# Pairing a minibinder with the strand edge of a MORN repeat protein

An exposed β-strand poses two chemical problems at once: its backbone needs hydrogen-bond partners, and its side chains need compatible neighbours. On this target, a MORN repeat-containing protein from Stramenopiles, the site mixes aromatic, aliphatic and charged groups, and a 93-residue minibinder must accommodate them together.

Target sequence: MGKSKKEPEPEIEPEVEPEPEPEPEPEPVLQRGTGTFTFSDGSTYVGEWSELSPSPKIKSGQGTFKSGPESYTGTWENDMMNGQGTQTFATGATYTGSFENNLYSGEGIYTWPDKCTYEGGWKDSKMHGFGVYKDGEGVEFKGQFFNGKYNNGRAFVSLR

Starting binder: QLEVIRFEVELRRHDIPAEDALLQIDVRDEDGRRLEAVSAAVPKAAVEAGEPIEVNVRVRQEPGGHQLSARIVLTLASGETVSKEIKLPREEQ

Co-folded model of the target and the binder:
């Protein structure tokens, strides 16, 4: 029978079929939004977030974090204070200025609870570079700060 | 480690008699220990002019954020004194 002549080499694919290609994994999707979040310790975040699935949401953009009397309002990046912002402490101290990865960096104004101020350069949350320190009584120290210390400069004092 | 502070001391002419004077600046730590003391003669003409009096003070600040203070005393030839105590910039926040 003509069917018997199918002895020609079978066209059946090799005895070991290649494993099917895995389906491509979905590409991560970057999403952004705003929201209100309460954490287990009672702290809160109200503001912008980003999410690169499957990773959880992170603080990214403008937002306010509060933990008791302490707060930060400003720019966030990668769950860190980054860019311009204002931090307030329980003592009443404040910092307004530039942040880099949770640290004061660049230019900023720190106000102590007793109303002394420093306005100037910051590096790693330490007063650094040119700045002006004022006490609450009108005394002014201008000059160079290094590693959080007043290095040299001018002090302006008025005697009554 | 040595810091140089140029004190520019303004004399309020309306409230200070024009006399020869001595300006003294005394820097102390939190324990009251004197770290530096400087004196400068202030002639009558300088008191009358009311220009800031410049006094350079060298202060060695110790590690650890000690609060330093400065006492500034103007002693007139009459014996009258005008003084102010100030706190130097703190090192920690």
């Amino acid at each position: 029978m003509g069917k018997s002549k199918k002895e020609p080499e079978p066209e059946i694919e090799p005895e070991v079929e290649p494993e099917p290609e895995p389906e491509p994994e979905p590409e991560p999707v970057l999403q952004r939004g705003t929201g209100t979040f309460t954490f287990s310790d009672g702290s809160t975040y109200v503001g912008e977030w980003s999410e690169l699935s499957p990773s959880p949401k992170i603080k990214s953009g403008q937002g306010t974090f509060k933990s008791g009397p302490e707060s930060y309002t400003g720019t966030w990046e990668n769950d860190m204070m980054n860019g311009q912002g204002t931090q307030t402490f329980a003592t009443g101290a404040t910092y307004t200025g530039s942040f880099e990865n949770n640290l004061y960096s660049g230019e900023g104004i720190y106000t102590w609870p007793d109303k002394c101020t420093y306005e100037g350069g910051w590096k790693d949350s330490k007063m650094h570079g040119f700045g002006v320190y004022k006490d609450g009584e009108g005394v002014e120290f201008k000059g160079q700060f290094f590693n959080g210390k007043y290095n040299n400069g001018r002090a302006f004092v008025s005697l009554r | 480690q040595l810091e140089v502070i140029r004190f520019e001391v303004e004399l309020r002419r309306h409230d200070i008699p024009a006399e020869d004077a001595l300006l003294q600046i005394d820097v102390r730590d939190e324990d009251g220990r004197r770290l530096e003391a400087v004196s400068a003669a202030v002639p009558k003409a300088a008191v009358e002019a009311g220009e800031p009096i410049e006094v350079n003070v060298r202060v060695r600040q110790e590690p650890g954020g000690h609060q330093l203070s400065a006492r500034i005393v103007l002693t007139l030839a009459s014996g009258e004194t005008v003084s102010k105590e100030i706190k130097l910039p703190r090192e920690e926040q």

All structures and effects on binding described here come from computation, not from experiment. Each mutant is compared with the template, the best design so far. Substitutions are always in the binder, and every residue numbered above 100 belongs to the target.

## p.Glu8Ile

Problem. Determine whether predicted binding rises after p.Glu8Ile.

Solution. Yes, it rises. In the binder's first strand, Glu8 forms a salt bridge with target Arg154. Isoleucine gives that up but still lies against Arg154 and Phe156 and keeps the backbone hydrogen bonds to Ala155 and Val157. Binder Leu11 and Arg12 also gain contacts with Leu159. A β-branched side chain plausibly steadies the paired strand. This mutant becomes the template.

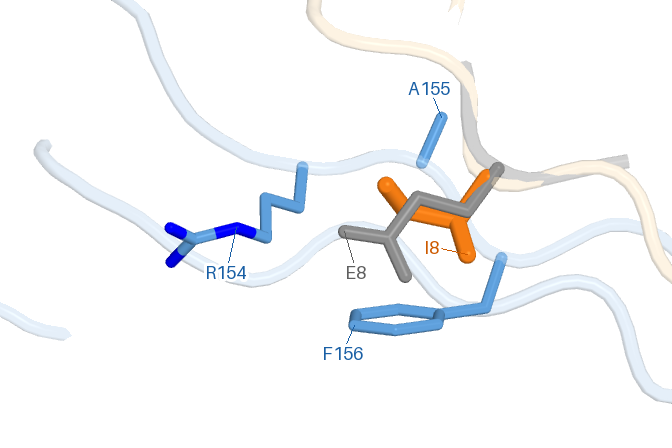
The p.Glu8Ile site, with the old side chain gray, the new one orange, and target Arg154, Ala155 and Phe156 blue. Only one of the repeated predictions is pictured each time, with dashes for its possible hydrogen bonds; the text counts only contacts that most of the models share.

## p.Arg6Thr

Problem. Assume p.Arg6Thr is introduced. Is binding predicted to drop?

Solution. No, it is predicted to rise. Arg6, in the same strand, holds a positive charge close to target Arg154. Threonine still touches that residue and preserves the backbone bonds to Gly153 and Ala155. Relief of repulsion and threonine's preference for strands may both contribute. The substitution is carried forward.

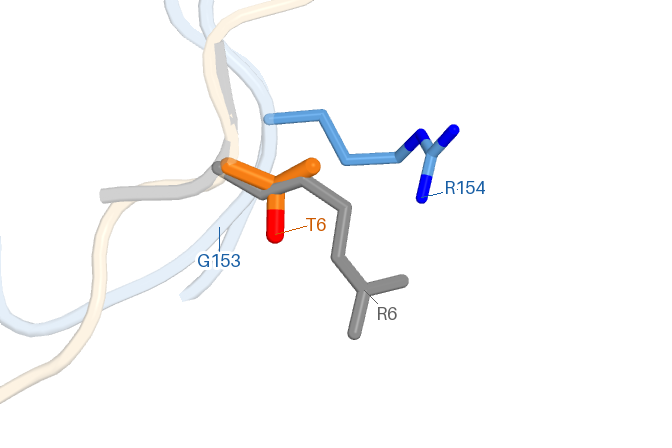
The p.Arg6Thr site with target Gly153 and Arg154.

## p.Ile8Leu

Problem. Would swapping the template for the p.Ile8Leu mutant improve predicted binding?

Solution. No, it is a large setback. Leucine meets Arg154 and Phe156 and makes the same backbone bonds as isoleucine, so the contacts do not explain the loss. Moving the branch point away from the backbone may support the strand less well. Ile8 stays.

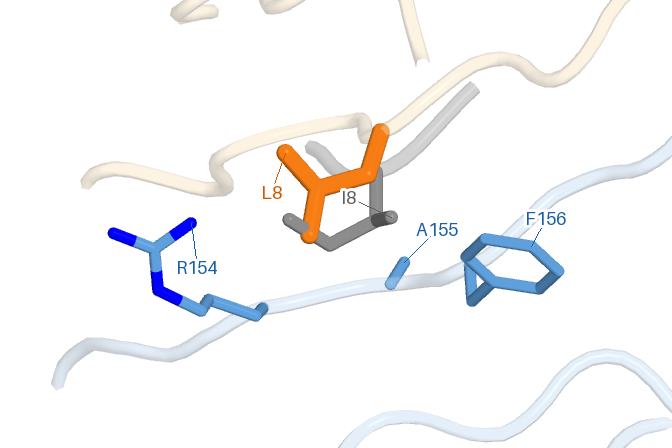
The p.Ile8Leu site with target Arg154, Ala155 and Phe156.

## p.Ile8Tyr

Problem. Determine whether modelled binding rises after p.Ile8Tyr.

Solution. No, it falls sharply. Tyrosine retains isoleucine's partners, but binder Thr6 loses touch with Arg154 and Leu11 with Leu159, while Lys84 gains a salt bridge to Glu137. Since isoleucine outranks glutamate, leucine and tyrosine, this position seems to prefer a compact, β-branched shape. The template is unchanged.

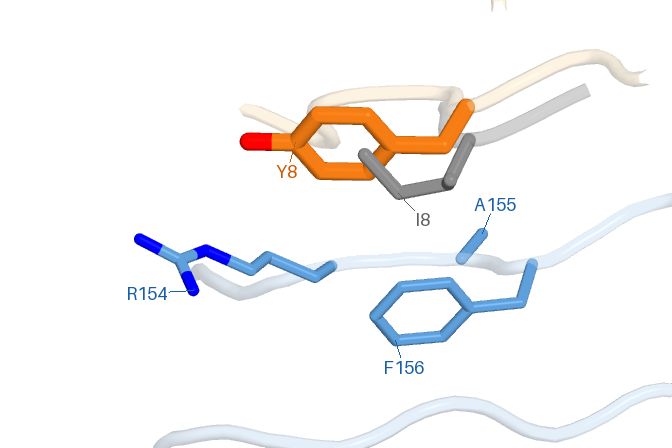
The p.Ile8Tyr site with target Arg154, Ala155 and Phe156.

## p.Phe7Ile

Problem. Suppose the binder carries p.Phe7Ile. Is binding expected to drop?

Solution. Yes, a steep drop is predicted. Phe7, in the first strand, rests on target Ala155, whereas isoleucine contacts Val157. Backbone bonds disappear on either side, from binder Val4 to Gly153 and from Arg12 to Leu159. The poorer pairing probably outweighs a new salt bridge from Lys87 to Asp114. Phe7 is retained.

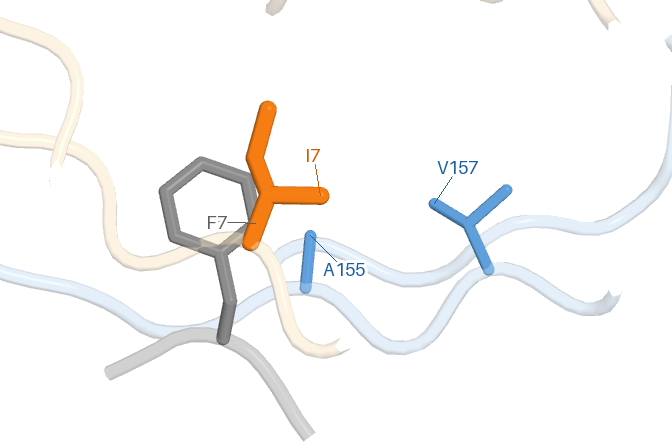
The p.Phe7Ile site with target Ala155 and Val157.

## p.Arg13Leu

Problem. Would replacing the template with the p.Arg13Leu mutant improve computed binding?

Solution. Yes, it is an improvement. Late in the first strand, Arg13 lies against target Arg160, another cation. Leucine instead finds a hydrophobic partner in Leu159. The strand also appears to shift register: Thr6 gains a backbone bond to Asn151, Val4 loses its bond to Gly153, and Glu3 forms a salt bridge with Lys149. The benefit could come from the local chemistry, the realignment or both. This mutant is the new template.

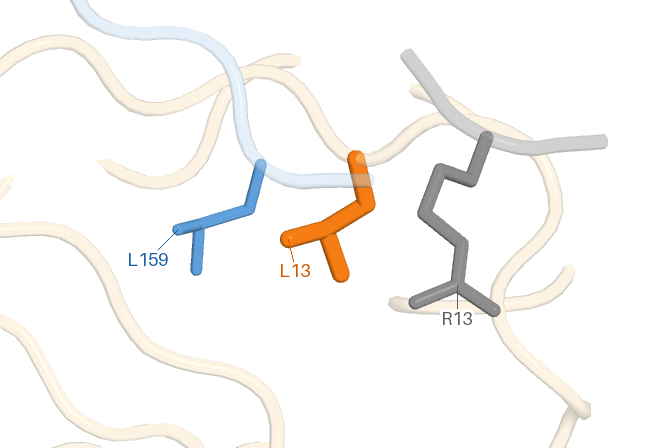
The p.Arg13Leu site with target Leu159, the old binder superimposed on the new pose.

## p.Ile72Val

Problem. Determine whether predicted binding rises after p.Ile72Val.

Solution. No, it falls. Ile72 reaches from the binder's fifth strand to target Val157. Valine, one carbon shorter, only grazes Leu159. Binder Ile86 also loses its contact with Val157, although Val9 gains one. The longer side chain likely fills this hydrophobic space better, and it remains in the template.

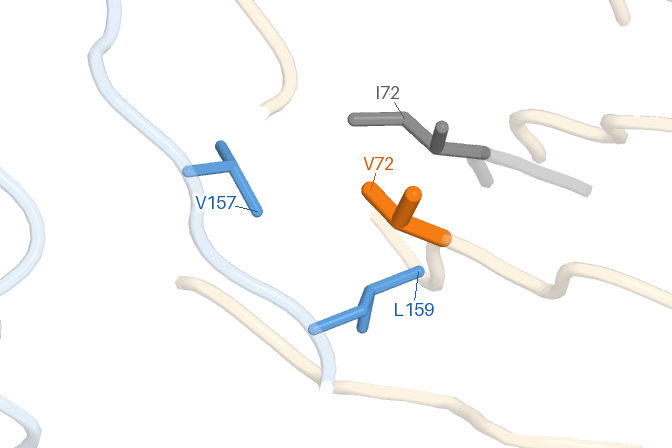
The p.Ile72Val site with target Val157 and Leu159.

## p.Pro89Glu

Problem. Assume p.Pro89Glu is introduced. Is binding predicted to drop?

Solution. Yes, it is predicted to drop greatly. Pro89, in the binder's terminal loop, nestles among target Tyr133, Phe141, Phe145 and Tyr150. The mutant cannot be placed reliably on the target, so its contacts are unknown. A flexible, charged side chain presumably suits this aromatic patch less than proline's rigid, nonpolar ring. Proline is kept.

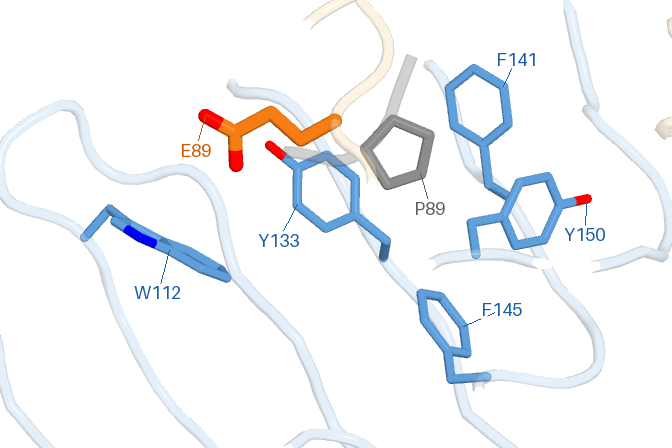
The p.Pro89Glu mutant laid onto the earlier design's pose, with target Trp112, Tyr133, Phe141, Phe145 and Tyr150.

## p.Arg12Thr

Problem. Would exchanging the template for the p.Arg12Thr mutant improve modelled binding?

Solution. No, it is a lateral change. Either first-strand residue bonds to target Val157 and Leu159 through its backbone, which may be why the side chain matters little. A salt bridge from binder Glu92 to Lys126 appears without evident benefit. Arg12 stays.

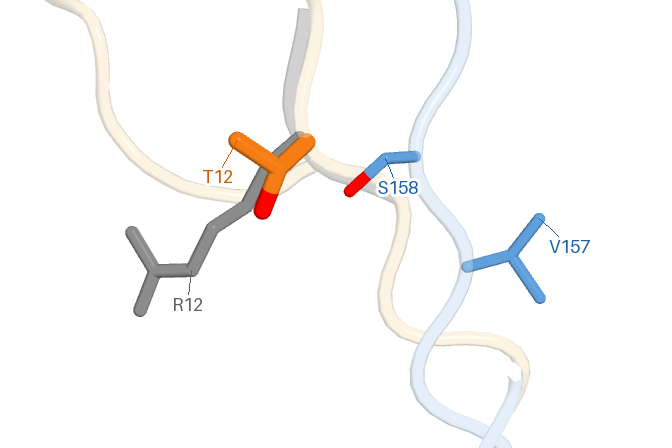
The p.Arg12Thr site with target Val157 and Ser158.

## p.His14Arg

Problem. Determine whether computed binding rises after p.His14Arg.

Solution. No, it stays about flat. At the end of the first strand, His14 hydrogen-bonds to target Ser158 and leans on both Ser158 and Arg160. Arginine keeps only the backbone bond to Leu159. New polar contacts from binder Asp15 and Glu80 to Arg160 may offset the loss. The template keeps His14.

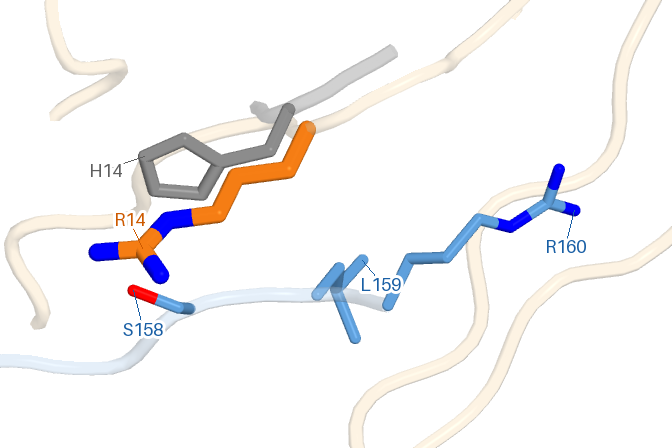
The p.His14Arg site with target Ser158, Leu159 and Arg160.

## p.Phe7Leu

Problem. Suppose p.Phe7Leu is made. Is binding expected to drop?

Solution. No, it is expected to stay roughly level. In the current template, Phe7 touches target Tyr150, Gly153 and Ala155; leucine touches Phe141, Tyr150, Arg154 and Ala155. The aromatic ring thus seems dispensable. Leucine may mimic its reach better than β-branched isoleucine does, though those mutants come from different templates. Phe7 remains.

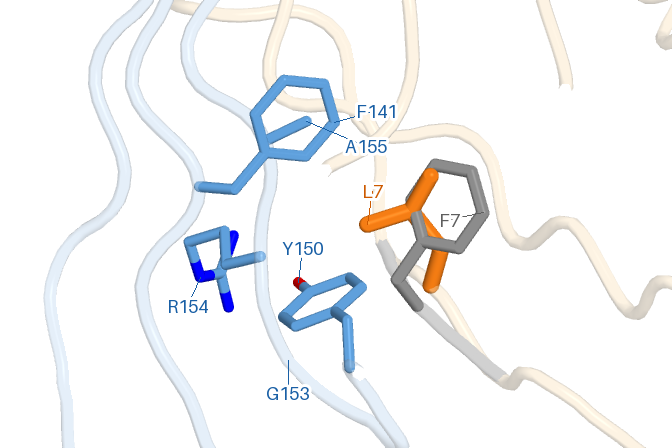
The p.Phe7Leu site with target Phe141, Tyr150, Gly153, Arg154 and Ala155.

## p.Leu11Tyr

Problem. Would swapping the template for the p.Leu11Tyr mutant improve predicted binding?

Solution. No, it is a setback. Leu11, in the first strand, fits against target Val157 and Leu159, while tyrosine merely brushes Leu159. The Glu3 salt bridge to Lys149 and the Thr6 backbone bond to Asn151 give way to earlier contacts, suggesting that the bulky ring disturbs the strand's alignment. Leu11 is retained.

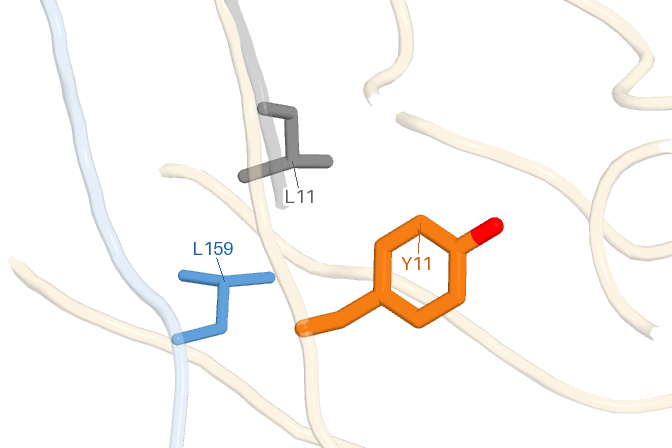
The p.Leu11Tyr site with target Leu159, the old binder superimposed on the new pose.

## p.Leu88Met

Problem. Determine whether modelled binding rises after p.Leu88Met.

Solution. No, it is essentially unchanged. Both side chains reach from the terminal loop to target Phe141, which apparently accepts either of these similarly sized hydrophobic groups. Leu88 stays.

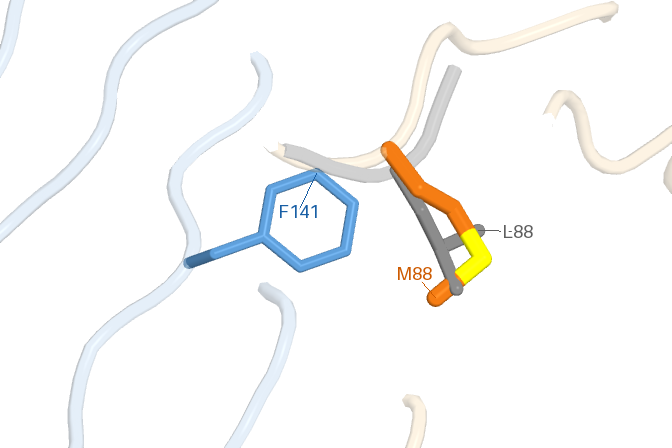
The p.Leu88Met site with target Phe141.

## p.Val9Leu

Problem. Assume p.Val9Leu is introduced. Is binding predicted to drop?

Solution. No, it is predicted to hold about steady. Midway along the first strand, Val9 only skims target Ala155 and Val157, and leucine makes fuller contact with Val157. Elsewhere, binder Phe7 gains contact with Phe141 as Ile86 loses it, and Asp15 gains a salt bridge to Arg160 as Glu10 loses packing against Arg154. These changes may cancel. The template keeps Val9.

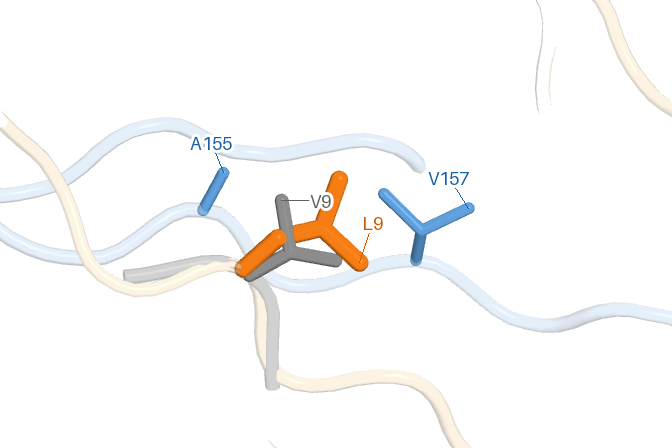
The p.Val9Leu site with target Ala155 and Val157.

## p.Glu3Trp

Problem. Would replacing the template with the p.Glu3Trp mutant improve computed binding?

Solution. No, it is a major setback. Near the start of the first strand, Glu3 pairs its charge with target Lys149. Tryptophan instead lies against Tyr150 and hydrogen-bonds to its backbone. Binder Phe7 loses contact with Tyr150 and Gly153, and Thr6 trades its backbone bond to Asn151 for one to Ala155. The lost salt bridge and the displaced strand may share the blame. Glu3 stays.

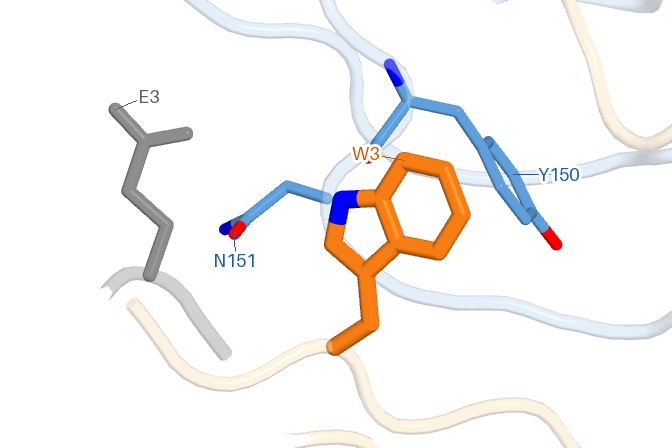
The p.Glu3Trp site with target Tyr150 and Asn151, the old binder superimposed on the new pose.

## What this target wants from a binder

The best design overall is p.Arg6Thr+p.Glu8Ile+p.Arg13Leu. Its interface is modelled with confidence, and its predicted binding is far better than that of the starting binder.

Final sequence: QLEVITFIVELRLHDIPAEDALLQIDVRDEDGRRLEAVSAAVPKAAVEAGEPIEVNVRVRQEPGGHQLSARIVLTLASGETVSKEIKLPREEQ

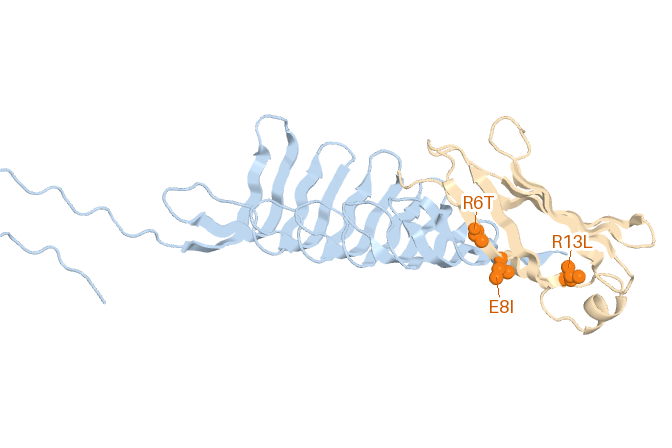
The final complex, with the target pale blue, the binder pale orange and the side chains that differ from the start as orange spheres.

The predictions favor a binder strand whose backbone pairs with the target from Asn151 to Leu159. Along it, they prefer uncharged threonine at position 6, β-branched isoleucine at 8, leucines at 11 and 13 against Leu159, and glutamate at 3 beside Lys149. Position 7 accepts phenylalanine or leucine. Beyond that strand, they favor Ile72 against Val157 and Pro89 in the aromatic patch. Positions 9, 12, 14 and 88 tolerate the substitutions tried, with no clear gain.

The predictions disfavor arginine at 6 or 13 near the target's own arginines, isoleucine at 7, glutamate or leucine at 8, and large aromatic side chains at 3, 8 or 11. They also argue against shortening Ile72 or putting a negative charge in place of Pro89.